The binder covered an acidic face of the lipoyl-binding domain of yeast dihydrolipoyllysine-residue succinyltransferase, a component of the mitochondrial 2-oxoglutarate dehydrogenase complex. This face consists of a stretch of strand and the loops around it.

Target sequence: STSIEVPPMAESLTEGSLKEYTKNVGDFIKEDELLATIETDKIDIEVNSPVSGTVTKLNFKPEDTVTVGEELAQVE

The starting design was a 92-residue minibinder: MRKRFRDMSREEKIALMKERVRKKDPEMGEKVGEFLEHPEIFNTYERSEIIQKILVRIADEEPEDYEDAREFLRENMEKVRELKRKAAEEAQ

A model of the two together, with the target as the first chain:
Amino acid sequence: STSIEVPPMAESLTEGSLKEYTKNVGDFIKEDELLATIETDKIDIEVNSPVSGTVTKLNFKPEDTVTVGEELAQVE
Amino acid sequence: MRKRFRDMSREEKIALMKERVRKKDPEMGEKVGEFLEHPEIFNTYERSEIIQKILVRIADEEPEDYEDAREFLRENMEKVRELKRKAAEEAQ
Repeated sequence: STSIEVPPMAESLTEGSLKEYTKNVGDFIKEDELLATIETDKIDIEVNSPVSGTVTKLNFKPEDTVTVGEELAQVE
Repeated sequence: MRKRFRDMSREEKIALMKERVRKKDPEMGEKVGEFLEHPEIFNTYERSEIIQKILVRIADEEPEDYEDAREFLRENMEKVRELKRKAAEEAQ
């Protein structure tokens, strides 16, 4: 399985708020398809899946604070 | 007067994004140009960095164009998926 993490953020941003996931556990996601959106003070950061597979875990809820390197999801 | 991002051609959009980033960071500006023409040569994390640099510049300097710029970059990422799918088919 592959751990999909909060990516590095620009402009000294170190955290953001999870806005939404586009998939549920059990859904298929394609490589480079949008998985999650992270809201920050300046921009929204779109997190794409680096692999194709089935989403097996979603670790956060909308409005949760997320920081660089935390696991957003697992895909198998 | 400068036209709105939504009314620009693809070439004009690329030129704007490249120039806005290049004025603050010449090396990243070069990467912006390469990314917008050949996004497949970058990995997932490199693309995220480049996209963030573009959007921060647009949000700071052209906030009324931010959503249109974000949509343009999302469409560019769909091209990455298509190119990688084609490459995988050719490797088989």

Binder helix 3 lay against the target loop from Pro8 to Glu11 and against target Lys42 and Ile43. Helix 4 ran past target Asp44 and Glu46 toward Glu31 and Asp32. All structures and changes in binding described here came from computation, not measurement.

## Trial 1: D60V

D60V replaced a helix 3 aspartate that formed a salt bridge with target Lys42. Predicted binding was essentially unchanged, and the starting design remained the current lead. Val60 made no lasting contact with the target, while binder Arg81 settled against target Asp32. The salt bridge may have been worth little, as is common for ion pairs exposed to water.

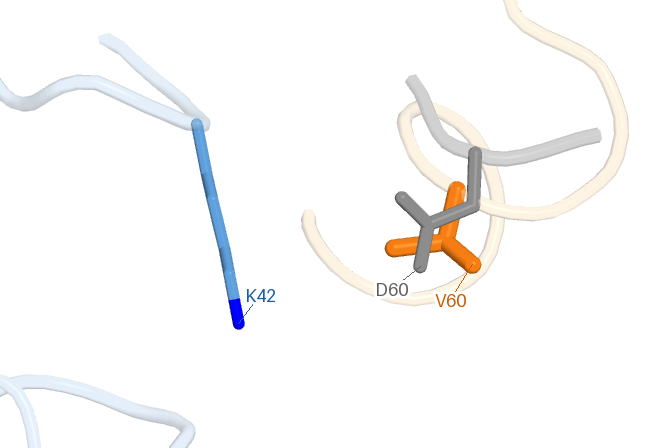
D60V beside target Lys42, with the old side chain in gray, the new one in orange and the target in blue. Throughout, dashed lines are the polar contacts of just the one model drawn; the description keeps to bonds found in a majority of the models.

## Trial 2: T44H, Q52W and K84N

This trial combined T44H, Q52W and K84N. Binder Thr44 had grazed target Asp32, Asn48 and Pro50. Binder Gln52 had hydrogen-bonded to the target backbone at Pro8 and Ala10, nestling against Met9, Ala10, Ile43 and Ile45, and binder Lys84 had formed salt bridges with target Glu31 and Asp32.

The variant was far less likely to bind, by the model, and was dropped. It could not be placed reliably on the target. Crowding by tryptophan and loss of the lysine's charge were both plausible causes, but the changes could not be separated.

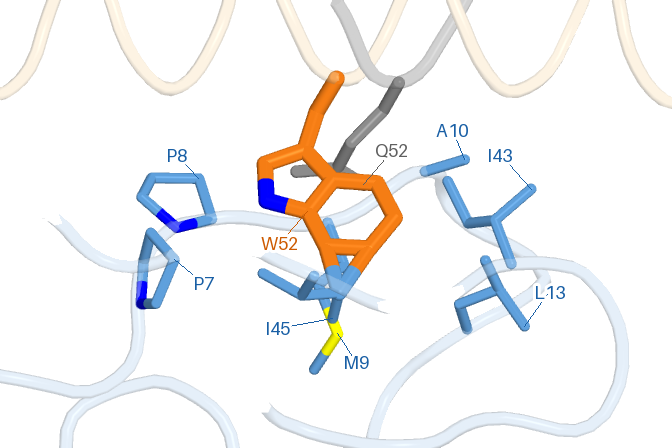
Q52W among target Pro8, Met9, Ala10, Ile43 and Ile45.

## Trial 3: R74S

On helix 4, R74S removed an arginine that was salt-bridged to target Glu46. The modelled interaction got stronger, and this design became the current lead. Ser74 only brushed Glu46, and binder Arg81 came to rest against target Asp32. With binder Arg70 also near Glu46, a second long, positive side chain may have been redundant, and removing it perhaps let the helix seat better.

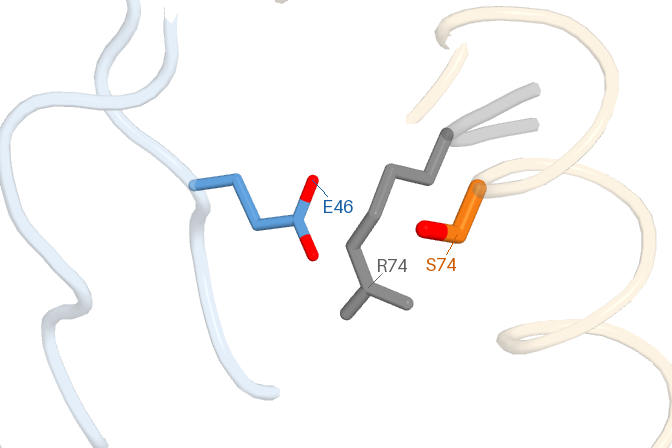
R74S next to target Glu46.

## Trial 4: R81M

In the current lead, binder Arg81 hydrogen-bonded to target Asn48 and the backbone of Asp32, and lay against Asp32 and Glu33. R81M put methionine in its place. The result was a poorer predicted binder and was not kept. Met81 made only glancing contact with Asp32. Methionine has much of arginine's length but neither its charge nor its side-chain hydrogen-bond donors, which this polar site probably needed.

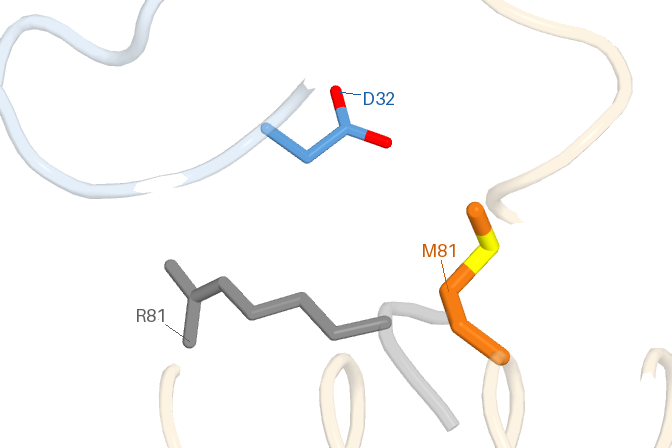
R81M near target Asp32, with the old binder laid onto the new pose.

## Trial 5: V32A, R47Q and S74R

V32A altered a helix 2 valine with no persistent target contact, R47Q replaced an arginine salt-bridged to target Asp32, and S74R put arginine back where serine had brushed target Glu46. Predicted binding was reduced, so the current lead stayed.

Neither Ala32 nor Gln47 engaged the target. Binder Arg74 and Arg70 both paired with Glu46, but binder Thr44 drew away from target Asn48 and Pro50, and binder Tyr45 from Pro50. Binder Arg57 also came near the like charge of target Lys42. Reversing trial 3 could have accounted for the decline, leaving the cost of the other changes unknown.

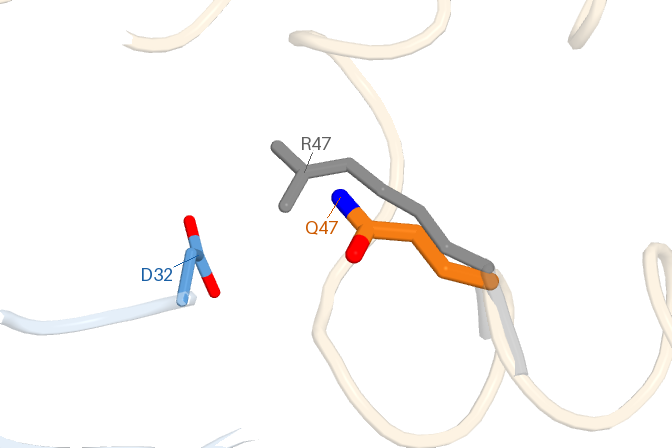
R47Q beside target Asp32.

## Trial 6: L55A

L55A shortened a helix 3 leucine that rested on target Ile43. This design was predicted to bind more tightly and took over as the current lead. Ala55 still touched Ile43, and binder Arg70 gained a hydrogen bond to the backbone of target Asp44. Leucine's bulk was apparently unnecessary, and trimming it may have allowed a closer approach to the strand.

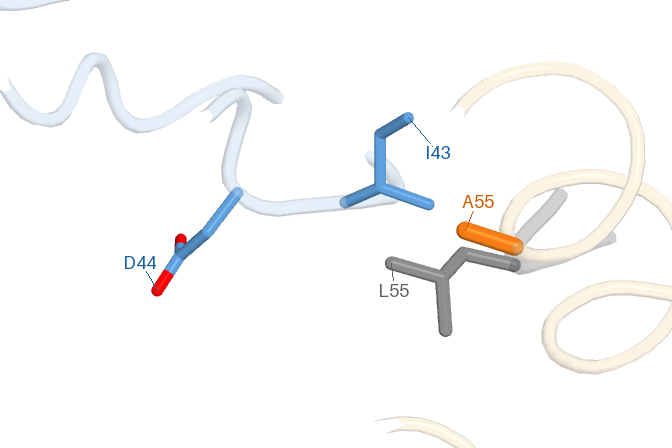
L55A with target Ile43 and Asp44.

## Trial 7: V80R

Binder Val80, on helix 4, lay at the fringe of target Asp32, and V80R exchanged it for arginine. The modelled interaction got weaker, and the change was discarded. Arg80 found no steady partner. Meanwhile, binder Arg81 lost its hydrogen bond to target Asn48, and binder Lys84 its salt bridges to Glu31 and Asp32. An extra positive charge near an acidic loop can look attractive, but this one seemed to disturb neighbours that were already well placed.

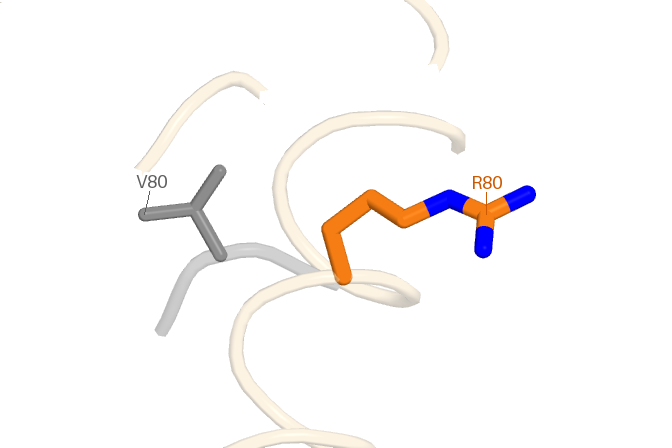
V80R, with the old binder laid onto the new pose and no target residue close enough to be drawn.

## Trial 8: A55N, A59Q and R70Y

A55N, A59Q and R70Y came together. Binder Ala55 had touched target Ile43, Ala59 had skimmed Lys42 and Ile43, and Arg70 had hydrogen-bonded to the backbone of Asp44. Predicted binding improved, and all three were carried forward in the current lead.

Asn55 kept the contact with Ile43, while Gln59 reached target Lys42 and hydrogen-bonded to its backbone. Tyr70 lay across target Asp44 and Glu46 and hydrogen-bonded to Glu46, as binder Ser74 now did too. These neutral polar groups probably fitted the strand and adjoining loop well, although no single change could be credited.

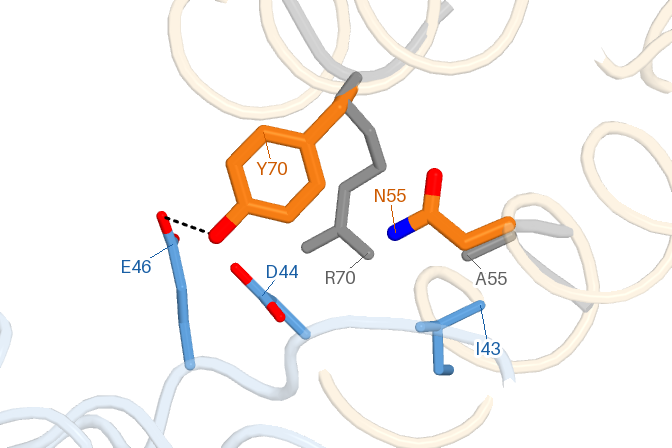
R70Y and A55N against target Ile43, Asp44 and Glu46.

## Trial 9: K84D

K84D reversed the charge of the binder lysine that leaned on target Asp32 and formed salt bridges with it and Glu31. Predicted binding fell sharply, and Lys84 was retained. No trustworthy arrangement of the complex emerged. Aspartate would have brought a negative charge toward the target's carboxylates, presumably turning attraction into repulsion.

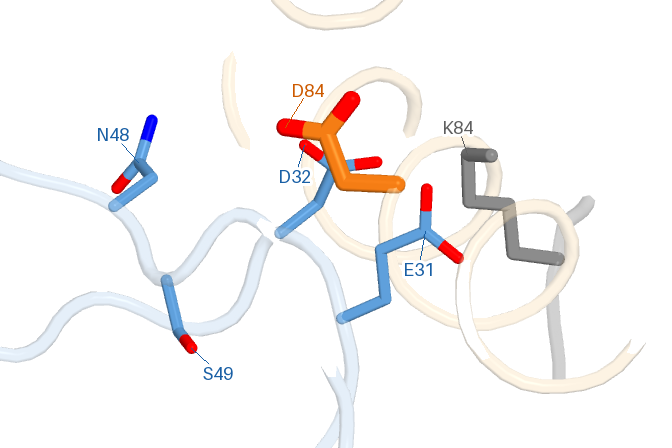
K84D near target Glu31, Asp32, Asn48 and Ser49, with the variant laid onto the earlier design's pose.

## Trial 10: R57Y

Binder Arg57 formed a salt bridge with target Glu11, while sitting close to the like charge of Lys42. With R57Y, the design became a much poorer predicted binder and was set aside. Its position on the target was uncertain, so new contacts could not be read. Tyrosine could not replace the ion pair, and its stiff ring may also have fitted badly.

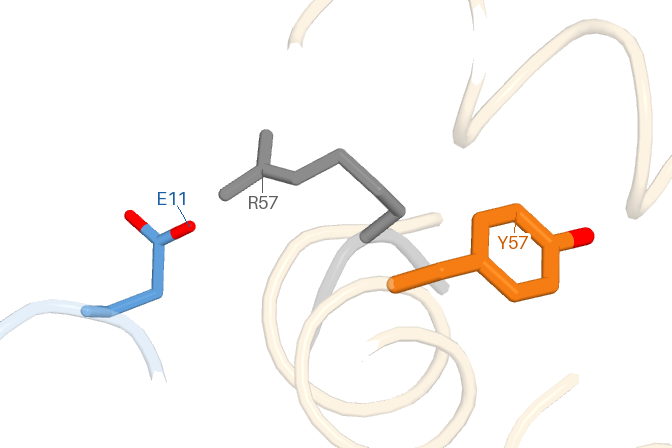
R57Y near target Glu11, with the variant laid onto the earlier design's pose.

## Trial 11: R81K

R81K substituted lysine for the binder arginine that hydrogen-bonded to target Asn48 and the Asp32 backbone. The variant was predicted to bind far more weakly, leaving the current lead in place. Lys81 still touched Asp32 but made neither hydrogen bond. Farther along the helix, binder Tyr70 lost contact with target Asp44, and Ser74 its hydrogen bond to Glu46. Charge alone was evidently insufficient, and arginine's broad guanidinium group was probably needed to span both partners.

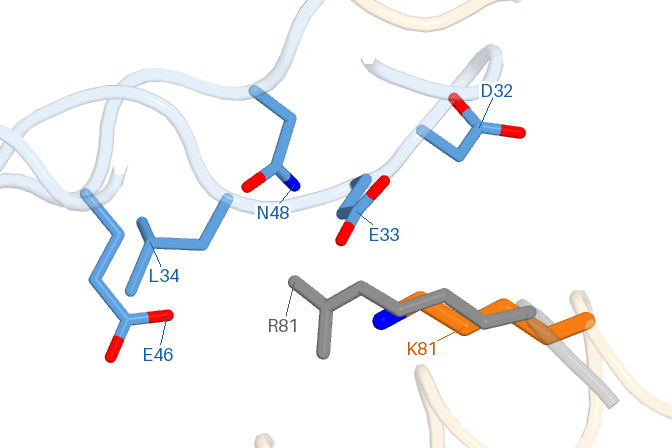
R81K among target Asp32, Glu33, Leu34, Glu46 and Asn48.

## Trial 12: Q52R

Q52R changed the binder glutamine that hydrogen-bonded to the target backbone at Pro8 and Ala10 and sat against Ile43 and Ile45. By the model, binding became much less likely, and the change was rejected. The prediction settled on no dependable binding mode. This partly hydrophobic niche probably suited a compact, neutral amide better than a long, charged side chain. A need for a snug fit would also agree with the tryptophan variant in trial 2.

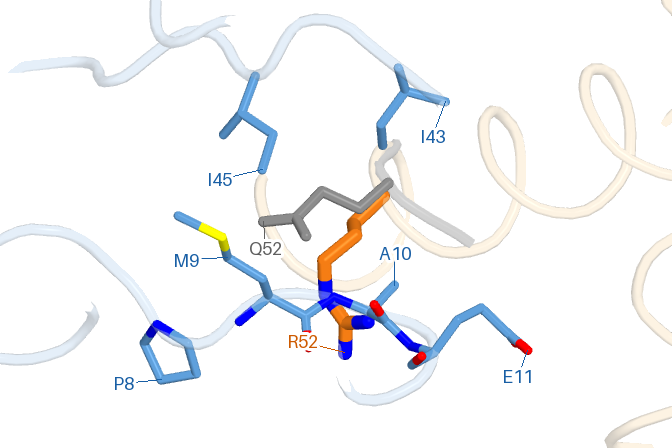
Q52R by target Pro8 to Glu11, Ile43 and Ile45, with the variant laid onto the earlier design's pose.

## Trial 13: Y70Q

Y70Q took away the binder tyrosine that covered target Asp44 and Glu46 and hydrogen-bonded to the latter. Predicted binding was reduced, and Tyr70 stayed. Gln70 scarcely reached Asp44, and the hydrogen bond from binder Ser74 to Glu46 disappeared. The ring probably supplied a broad surface and a well-placed hydroxyl that glutamine could not match. This supported a role for tyrosine without establishing its share of the gain in trial 8.

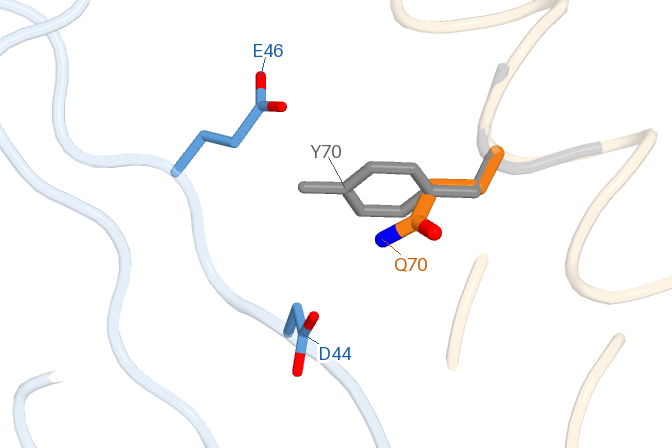
Y70Q beside target Asp44 and Glu46.

## Trial 14: R81F

R81F placed an aromatic ring where the binder's arginine had linked target Asn48 and the Asp32 backbone. The modelled interaction got much weaker, and the current lead was unchanged. Phe81 made no sustained contact, binder Ser74 lost its hydrogen bond to target Glu46, and binder Lys84 lost its salt bridge to Asp32. Like methionine and lysine, phenylalanine failed to reproduce arginine's hydrogen bonds, which seemed to steady helix 4 on the target.

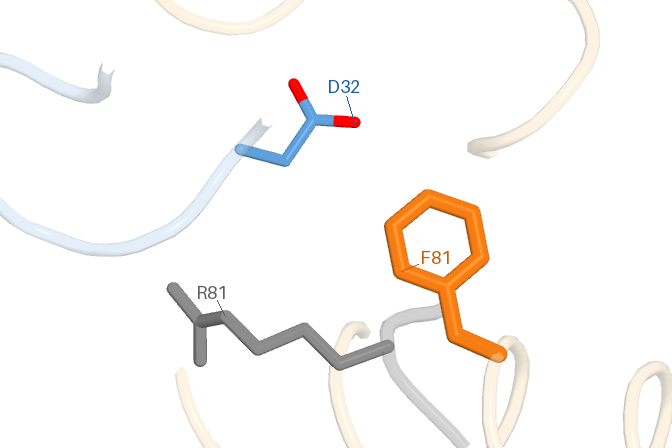
R81F near target Asp32, with the old binder laid onto the new pose.

## Trial 15: R57Q

R57Q put a neutral amide in place of the binder arginine that paired with target Glu11 near Lys42. This variant was predicted to bind more weakly and was not adopted. Gln57 held no regular contact with the target. The penalty was milder than with tyrosine, but both results suggested that attraction to Glu11 outweighed any repulsion from Lys42.

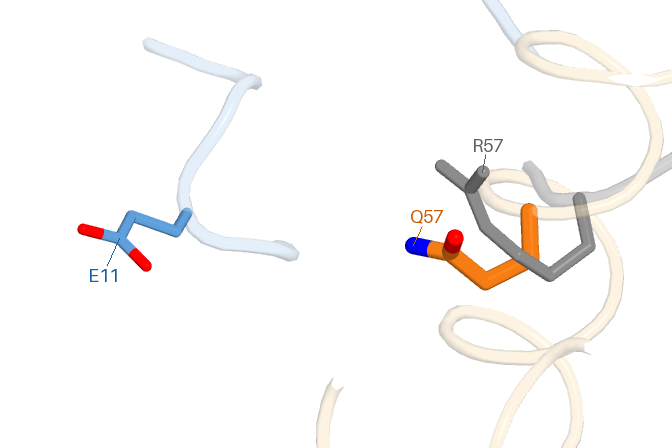
R57Q next to target Glu11.

## Trial 16: V56E, D60N and K84Q

This trial joined V56E, D60N and K84Q. Binder Val56 had rested against target Glu11 and Ile43, Asp60 had paired with Lys42, and Lys84 with Glu31 and Asp32. Predicted binding was greatly reduced, and the variant was dropped.

The complex could not be modelled with confidence. Glu56 may have been repelled by Glu11, and Gln84 lacked the charge for salt bridges. D60N seemed a less likely culprit given trial 1, but the effects were not isolated.

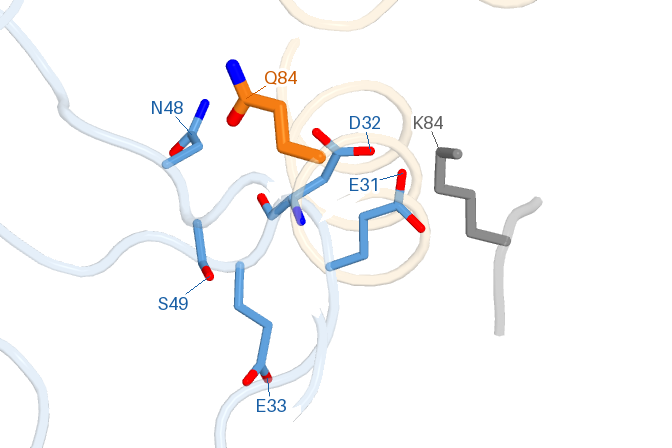
K84Q near target Glu31, Asp32, Glu33, Asn48 and Ser49, with the variant laid onto the earlier design's pose.

## The final design

The best design was the one from trial 8, which differed from the start by L55N, A59Q, R70Y and R74S. It was a far better predicted binder than the starting design, and its interface was modelled with confidence.

Final sequence: MRKRFRDMSREEKIALMKERVRKKDPEMGEKVGEFLEHPEIFNTYERSEIIQKINVRIQDEEPEDYEDAYEFLSENMEKVRELKRKAAEEAQ

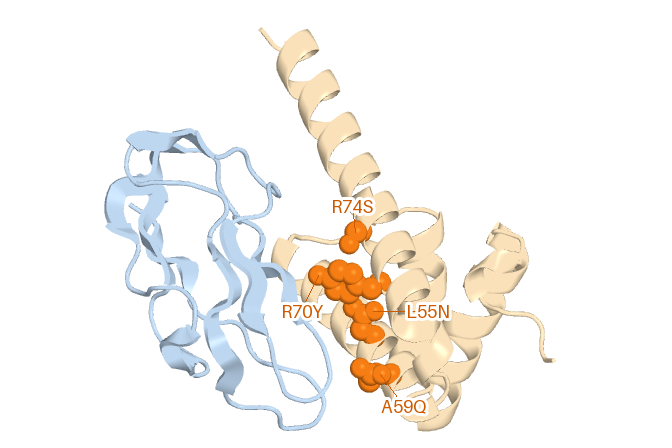
The whole final complex, with the target in pale blue, the binder in pale orange and the side chains that differ from the start as orange spheres.

## What this target wants

The predictions favored positive side chains at particular binder positions: Arg81 bridging target Asn48 and the Asp32 backbone, Lys84 facing Glu31 and Asp32, and Arg57 facing Glu11. Between these sites, they favored neutral residues, with Gln52 at the backbone of target Pro8 and Ala10, and Tyr70 and a small Ser74 at Glu46.

Around target Lys42 and Ile43, the best design had Asn55, Val56 and Gln59, though none was tested alone. Alanine was preferred to leucine at binder position 55, and the Asp60 salt bridge appeared dispensable.

The predictions argued against large side chains at binder position 52, an acid at 84, arginine at 74 or 80, and the loss of arginine at 57 or 81, even to lysine at 81. On this acidic surface, positive charge appeared to help only where the side chain also fitted its partners.